# Fitting an antibody to a bacterial MmcQ/YjbR protein

The surface covered by this antibody Fv was a mostly helical patch on a bacterial MmcQ/YjbR family DNA-binding protein, where nonpolar side chains mingled with polar and charged ones. All structures and binding outcomes here were computed, not measured.

Target sequence: MADEETVRRAALALPEVTEEAHWERPSFRVGGKIFAVLRPAERRAVLKLPHDHQEMLFAARPEAFAPARWGRLVWTFVTLPQVDDEQMAALVAEAWREVAPKRLVRQRPG

Starting antibody: VH: QVQLVQSGAEVKKPGSSVKVSCKASGGTFSNYYINWVRQAPGQGLEWMGGIGPRYDRPNYAQKFQGRVTITADKSTSTAYMELSSLRSEDTAVYYCARIYSKKRYWKFGMDVWGQGTTVTVSS VL: QSVLTQPPSASGTPGQRVTISCSGSSSNSFDIFFNWYQQLPGTAPKLLIYDNNLRASGVPDRFSGSKSGTSASLAISGLQSEDEADYYCAASNLINWSWVFGGGIKLTVL

Predicted complex (target, then binder):
């Protein structure tokens, strides 16, 4: 099962990712844009996933995936113990693709 | 009630492209995840890819990545699949099929299918 | 990489119960939804079972689906001559939101 280190390792392995604080939580950015935030006390991460994909996850596995509302924006809570390391890494990479510059995405096709 | 009507049969030469249309009626197109599935003569079903109701990003089977383009036009309630660099093994019936999705409600099955579009690739 | 294997054919007599199998790969992929489709000659496939064991609208209750790990089964009780068709299992991988079909099985009613 995944944990905070799973997310950190997966995020920092991607091109041009930095870890920075966001409202006292670890966050991961590429090109100045956040794609992942850790909530260690809740054993959760928040990911920016494609709209249709997150809606599928919410419907299929509500115990692992829930909406994370930021005003009008909806991101994805991932309950870390409910996914394995490979799944978590794949989701982190997809979140990175959502915000990464096109030049980097072309160098790392999915 | 809900129907998917596909464009007519096509005969193509190797190296060319084909674009098949899939027009939806009798429901709300923005609630449909449209999938493309093909079937070569005497063979099984093969998923090619799909596109969701927000139309922001199609998803493709790895086998077809780079040759297939799936799009949708909300204003005409029509999805499209274009397959390029055609070869004889691309001869098949091409189906569109929907998965119903409305907000967080997903019926995880292709419950409405188009009639199929026969594409023949011959020299 | 998901592969679904079905035997190429099966047979039964009217009134019999038959079970059609679908075997997934031994990889550690999970969160798989199994579907079952019936295809009569010259027609589009018809959804029988979705979400492992839920019958689609209009499908008689003599059709039932089940899942065991990465494998699935379709049972047809009270076999009728019109059940002679090709049957396909399909699976969705939730994490990469893709579909794979089994190779299909021709059911003959003798």
């Amino acid at each position: 099962m995944a944990d905070e280190e799973t997310v950190r390792r997966a995020a920092l392995a991607l091109p041009e990712v930095t870890e920075e604080a966001h409202w006292e939580r670890p966050s991961f950015r590429v090109g100045g844009k956040i794609f992942a935030v850790l909530r260690p006390a809740e054993r959760r991460a928040v990911l920016k996933l494609p709209h249709d994909h997150q809606e599928m996850l919410f419907a299929a596995r509500p115990e692992a995936f829930a909406p994370a509302r930021w005003g009008r924006l909806v991101w994805t809570f991932v309950t870390l113990p409910q996914v394995d390391d490979e799944q978590m890494a794949a989701l982190v990479a997809e979140a990175w693709r959502e915000v990464a510059p096109k030049r980097l995405v072309r160098q790392r096709p999915g | 009630q809900v129907q998917l009507v596909q464009s007519g049969a096509e005969v193509k030469k190797p190296g060319s492209s084909v674009k098949v249309s899939c027009k939806a009626s009798g429901g709300t197109f923005s609630n449909y995840y449209i999938n493309w599935v093909r079937q070569a003569p005497g063979q099984g079903l093969e998923w090619m890819g799909g596109i969701g109701p927000r139309y922001d990003r199609p998803n493709y089977a790895q086998k077809f990545q780079g040759r297939v383009t799936i799009t949708a036009d909300k204003s005409t309630s029509t999805a499209y699949m274009e397959l390029s660099s055609l070869r004889s093994e691309d001869t098949a019936v091409y189906y569109c099929a929907r998965i119903y999705s409305k907000k967080r409600y997903w019926k995880f099955g292709m419950d409405v299918w188009g009639q199929g579009t026969t594409v023949t690739v011959s020299s | 990489q998901s592969v679904l294997t079905q035997p190429p054919s099966a047979s039964g007599t009217p009134g019999q119960r038959v079970t059609i199998s679908c075997s997934g790969s031994s990889s550690n992929s999970f969160d798989i939804f199994f579907n079952w489709y019936q295809q009569l000659p010259g027609t589009a496939p018809k959804l029988l079972i979705y979400d492992n064991n839920l019958r689609a609208s209009g499908v008689p209750d003599r059709f039932s689906g089940s899942k065991s790990g990465t494998s699935a089964s379709l049972a047809i009780s009270g076999l009728q001559s019109e059940d002679e068709a090709d049957y396909y299992c399909a699976a969705s991988n939730l994490i990469n939101w893709s579909w794979v079909f089994g190779g299909g099985i021709k059911l003959t009613v003798l």

Numbering runs sequentially along each chain, without an antibody numbering scheme. Each variant was made from, and compared with, the best design so far: the incumbent.

## Heavy-chain Gly52 to Phe and Arg104 to Gly

Gly52 in CDR-H2 grazed target Asp52, while Arg104 in CDR-H3 lay against target Phe58, near the similarly charged Arg69. Together, the mutations sharply decreased predicted affinity and were dropped. No reliable bound structure emerged, so neither could be singled out.

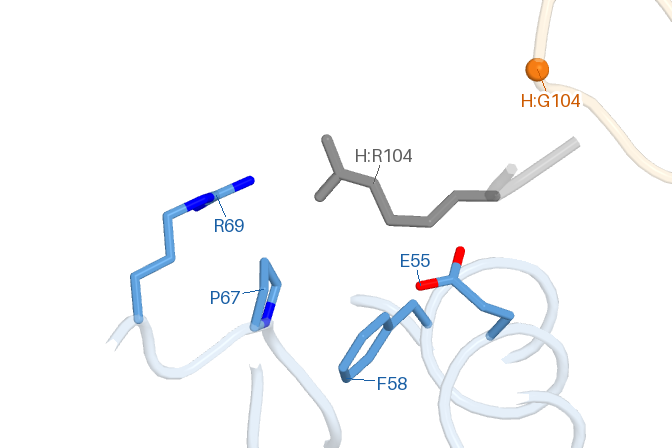
Heavy-chain Arg104 to Gly, overlaid on the earlier pose, with the old side chain gray, the new residue orange and target Glu55, Phe58, Pro67 and Arg69 blue. In every panel, a dashed line is a polar contact in that particular model; the text counts only contacts that most of the models share.

## Light-chain Trp97 to Ile

Trp97 in CDR-L3 touched target Asp52, His53 and Met56 and hydrogen-bonded to His53 and Glu94. Per the model, isoleucine probably boosted affinity, and this variant became the incumbent. Ile97 retained only the packing against target His53, while heavy-chain Tyr33 gained contact with target Met56. A smaller side chain may have let the surrounding loops settle better, despite the lost hydrogen bonds.

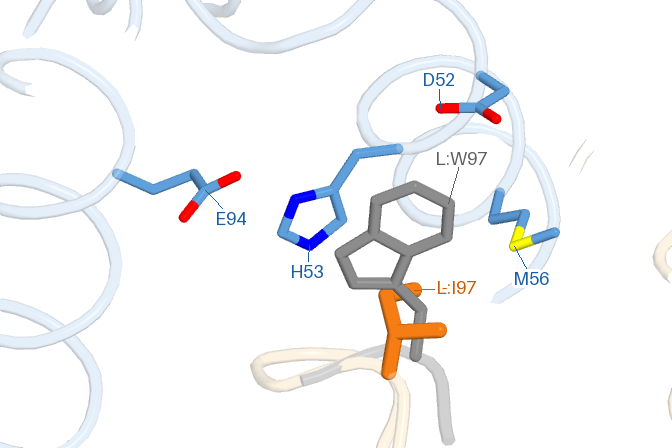
Light-chain Trp97 to Ile beside target Asp52, His53, Met56 and Glu94.

## Light-chain Asp31 to Ser and Asn96 to Ile

Asp31 in CDR-L1 formed a salt bridge with target Arg61 and a hydrogen bond to Gln87; Asn96 in CDR-L3 brushed target Ala90. Next to the incumbent, this variant was predicted to bind better, and both mutations stayed. Ser31 had no stable contact and Ile96 remained peripheral, but light-chain Ile32 now met target Arg61, and heavy-chain Trp106 met target Glu55. That packing perhaps outweighed the salt bridge.

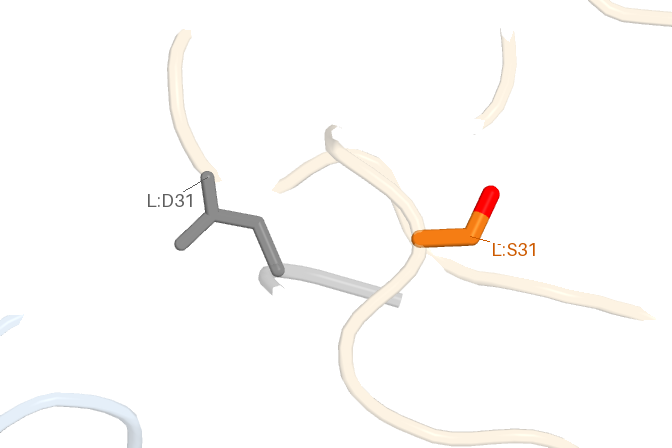
Light-chain Asp31 to Ser, with the old binder overlaid on the new pose and no target residue near enough to draw.

## Heavy-chain Gly52 to Phe

Gly52, still skimming target Asp52, was now mutated alone. Put simply, phenylalanine made the modelled binder stick far less tightly, and it was discarded. The ring pressed against target Asp52 and Met56, and contacts shifted in CDR-L1. Its bulk probably displaced the antibody where glycine had allowed a close approach.

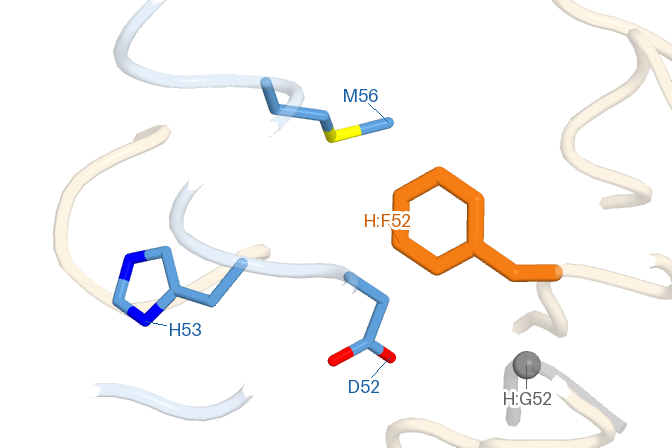
Heavy-chain Gly52 to Phe beside target Asp52, His53 and Met56.

## Light-chain Phe30 to Lys and Phe33 to Leu

In CDR-L1, Phe30 rested on target Gln87 and Phe33 on target Ala60. The pair left predicted affinity about the same, so the incumbent stayed. Lys30 lay against target Arg61 despite their shared charge, and Leu33 scarcely reached target Ala60. New hydrogen bonds from light-chain Asn28 to target Asp84 and Gln87 may have compensated.

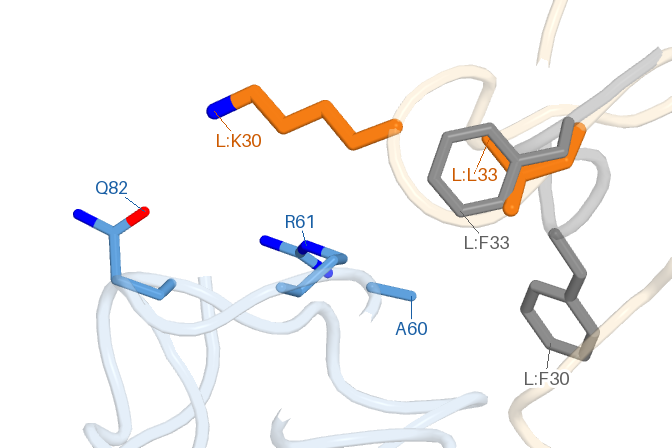
Light-chain Phe30 to Lys and Phe33 to Leu near target Ala60, Arg61 and Gln82, with the old binder overlaid on the new pose.

## Heavy-chain Pro53 to Thr

Pro53 in CDR-H2 made no lasting contact with the target. Per the model, threonine probably did not alter affinity, and it was not kept. It found no partner either, suggesting that this side chain mattered little to the interface.

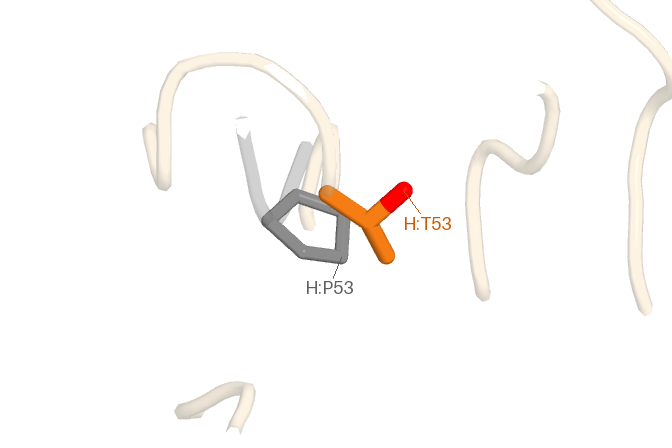
Heavy-chain Pro53 to Thr, with no target residue near enough to draw.

## Heavy-chain Lys103 to Gly and light-chain Ser92 to Phe

Lys103 in CDR-H3 grazed target Glu55; Ser92 in CDR-L3 had no consistent partner. This variant was computed to bind better than the incumbent and replaced it. Gly103 stayed marginal and Phe92 just reached target Met56, but heavy-chain Arg104 gained a salt bridge to target Glu55 and packing against Phe58. Glycine's flexibility may have helped its neighbour, though neither mutation was tested alone.

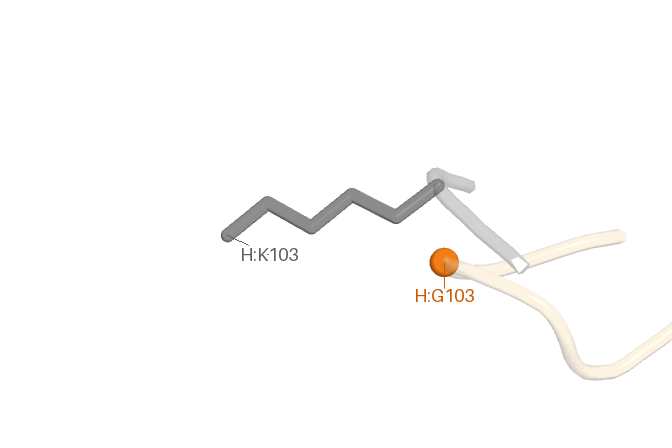
Heavy-chain Lys103 to Gly, with no target residue within drawing range.

## Heavy-chain Gly52 to Phe in the updated incumbent

Gly52 still made only glancing contact with target Asp52. In short, phenylalanine was predicted to loosen binding, and glycine stayed. The ring again met target Asp52 and Met56, while heavy-chain Arg104 and Trp106 lost packing. Extra bulk here seemed to cost contacts elsewhere.

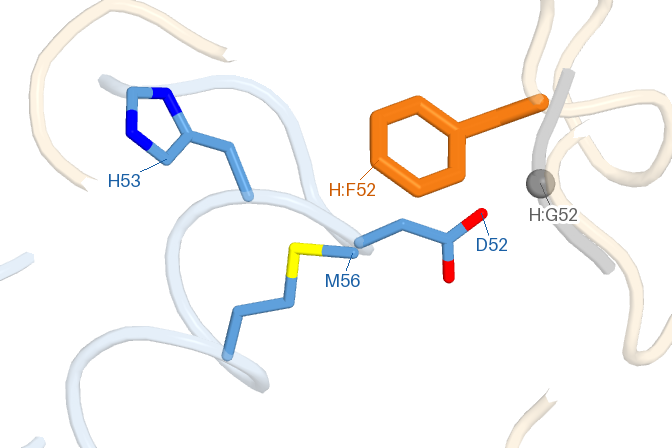
Heavy-chain Gly52 to Phe with target Asp52, His53 and Met56.

## Light-chain Ile95 to Pro

Ile95 in CDR-L3 nestled against target Gln87 and Leu91 and made a backbone hydrogen bond to His53. The mutation greatly decreased expected affinity and was rejected. The complex could not be modelled with confidence. Proline restricts the backbone and lacks an amide hydrogen, so it plausibly disrupted the loop's fit.

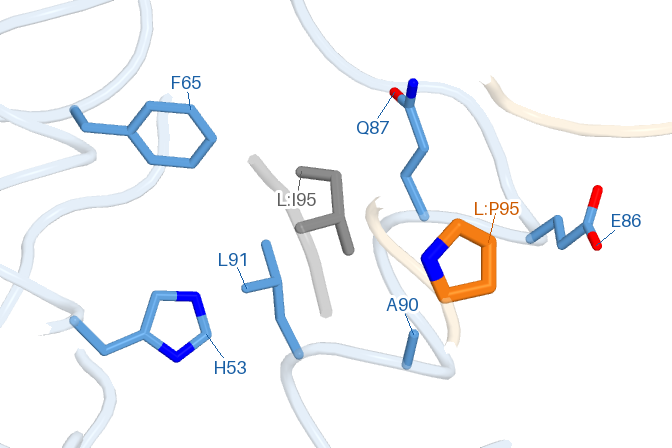
Light-chain Ile95 to Pro, overlaid on the earlier pose near target His53, Phe65, Gln87 and Leu91.

## Light-chain Ile95 to Val and Ile97 to Asp

Ile95 held those same contacts, while Ile97 by now touched target His53 and Met56. Per the model, the pair probably lowered affinity steeply, so both isoleucines stayed. No trustworthy pose was available to explain why. Valine offers less nonpolar surface, and burying aspartate beside methionine would be costly; either could have contributed.

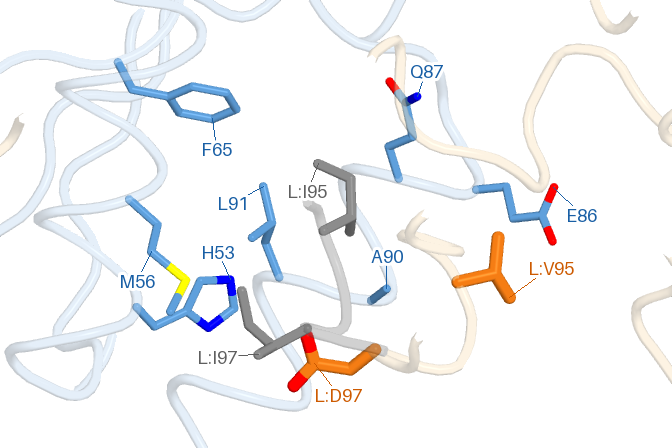
Light-chain Ile95 to Val and Ile97 to Asp, overlaid on the earlier pose near target His53, Met56, Gln87 and Leu91.

## Heavy-chain Phe108 to Met and light-chain Phe33 to Tyr

Phe108 in CDR-H3 covered target Met56 and Ala60, and Phe33 in CDR-L1 covered target Ala60 and Arg61. Against the incumbent, the variant was predicted to bind far worse and was set aside. Met108 made no stable contact, Tyr33 kept only target Ala60, and heavy-chain Arg104 and Trp106 lost packing. The missing ring may have unsettled CDR-H3, although tyrosine's added hydroxyl could share the blame.

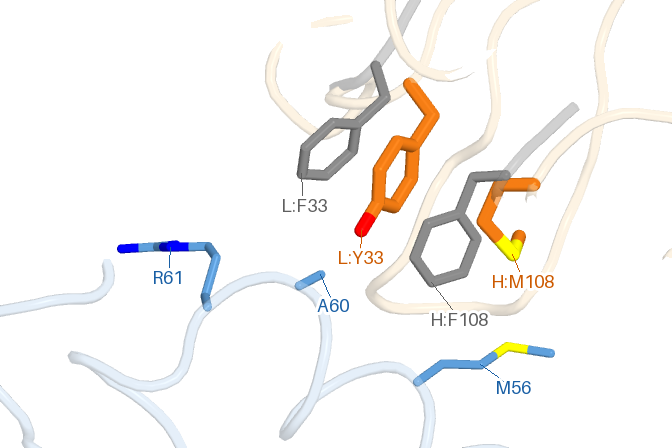
Heavy-chain Phe108 to Met and light-chain Phe33 to Tyr beside target Met56, Ala60 and Arg61.

## Light-chain Ile95 to Thr

This mutation put a hydroxyl where Ile95 met target Gln87 and Leu91. Put simply, the binder was expected to stick far less tightly, and isoleucine stayed. Thr95 preserved the contacts and even added a hydrogen bond to target Gln87, so its partners alone did not explain the drop. A smaller, polar side chain probably suited target Leu91 poorly.

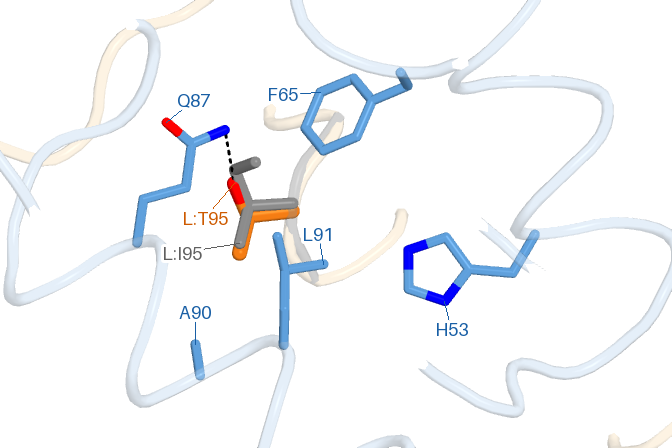
Light-chain Ile95 to Thr among target His53, Phe65, Gln87, Ala90 and Leu91.

## Heavy-chain Asp56 to Gly and light-chain Phe30 to Lys

Asp56 in CDR-H2 sat near another negative charge, target Asp52. Phe30 touched target Arg61 and Ala64, with a backbone hydrogen bond to the former. The mutations increased predicted affinity, and both were carried forward. Gly56 had no steady partner, Lys30 lay against target Arg61, and light-chain Ile95 reached target Phe65. Relief of repulsion between the aspartates was a plausible cause, though no variant isolated it.

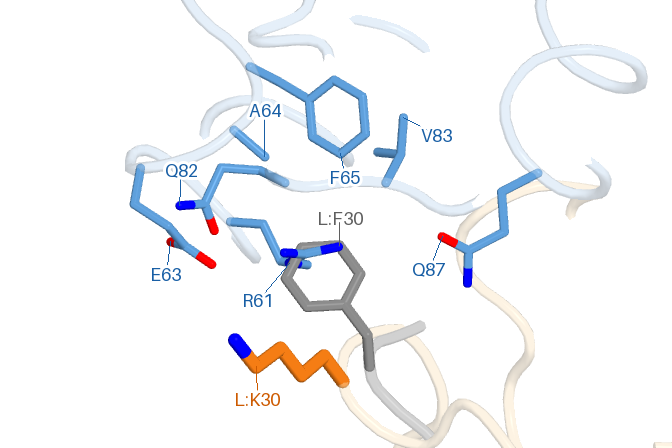
Light-chain Phe30 to Lys near target Arg61, Glu63, Ala64 and Gln87.

## Heavy-chain Tyr33 to Trp and light-chain Ser31 to Thr

Tyr33 in CDR-H1 leaned on target Met56, and Ser31 hydrogen-bonded to target Arg61. Per the model, affinity probably stayed about level, and neither mutation was kept. Trp33 still covered target Met56, while Thr31 touched target Arg61 and hydrogen-bonded to Gln87. These conservative swaps apparently did equivalent work, and extra contacts elsewhere brought no clear gain.

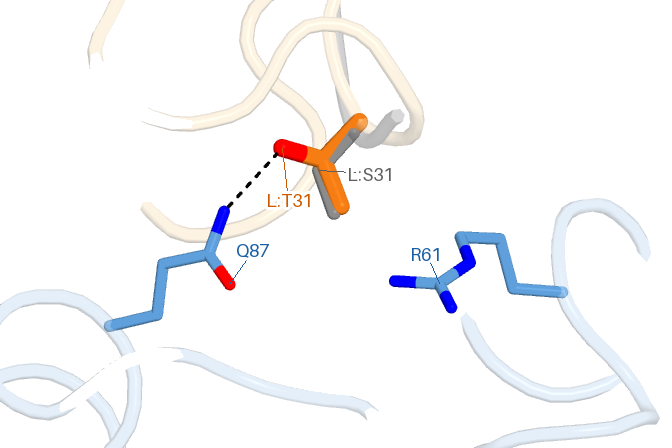
Light-chain Ser31 to Thr beside target Arg61 and Gln87.

## Heavy-chain Arg54 to Tyr and light-chain Ile97 to Trp

Arg54 in CDR-H2 rested on target His51, and Ile97 on target His53 and Met56. Next to the incumbent, this variant bound worse in the prediction and was dropped. Tyr54 added a backbone hydrogen bond to target Asp52, which Trp97 also touched. The result fitted the earlier preference for isoleucine over tryptophan, although tyrosine may have contributed.

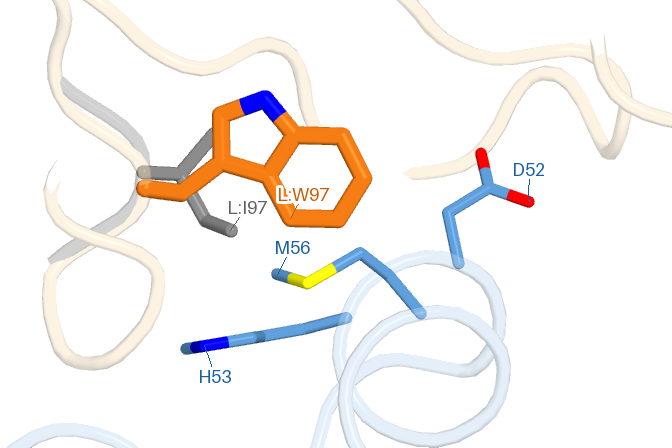
Light-chain Ile97 to Trp beside target Asp52, His53 and Met56.

## The resulting design

The best design overall came from heavy-chain Asp56 to Gly with light-chain Phe30 to Lys. It also carried heavy-chain Lys103 to Gly and light-chain Asp31 to Ser, Ser92 to Phe, Asn96 to Ile and Trp97 to Ile. It was predicted to bind far better than the start, with a confidently modelled interface.

Final antibody: VH: QVQLVQSGAEVKKPGSSVKVSCKASGGTFSNYYINWVRQAPGQGLEWMGGIGPRYGRPNYAQKFQGRVTITADKSTSTAYMELSSLRSEDTAVYYCARIYSKGRYWKFGMDVWGQGTTVTVSS VL: QSVLTQPPSASGTPGQRVTISCSGSSSNSKSIFFNWYQQLPGTAPKLLIYDNNLRASGVPDRFSGSKSGTSASLAISGLQSEDEADYYCAAFNLIIISWVFGGGIKLTVL

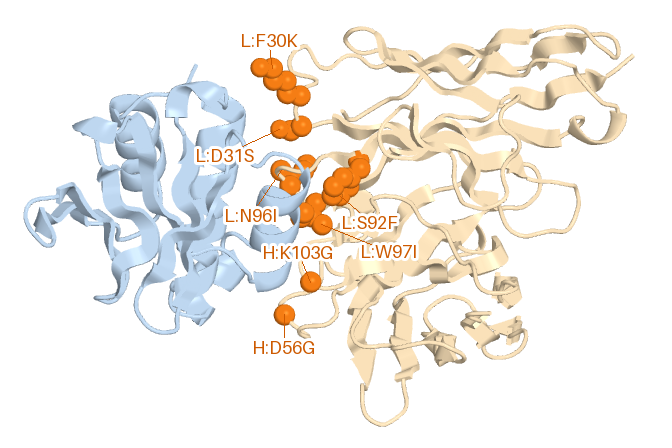
The final complex, with the target pale blue, the binder pale orange and side chains that differ from the start as orange spheres.

## What this target wanted

The predictions favored aromatic cover over target Met56, Ala59 and Ala60, supplied by heavy-chain Tyr33, Trp106 and Phe108 and light-chain Phe33. Light-chain Leu94 and Ile95 combined nonpolar packing with backbone hydrogen bonds to target His53, and isoleucine was the preferred residue among those tried at light-chain positions 95 and 97. Around this core, heavy-chain Arg57 paired with target Glu94 and Glu98, and light-chain Ser31 hydrogen-bonded to target Arg61.

They argued against bulk at heavy-chain position 52, proline or threonine at light-chain 95, and tryptophan at light-chain 97. Paired mutations suggested, less firmly, keeping the ring at heavy-chain 108 and avoiding negative charge at heavy-chain 56 and light-chain 97. Overall, they favored side chains of suitable size and polarity over those that simply added contacts.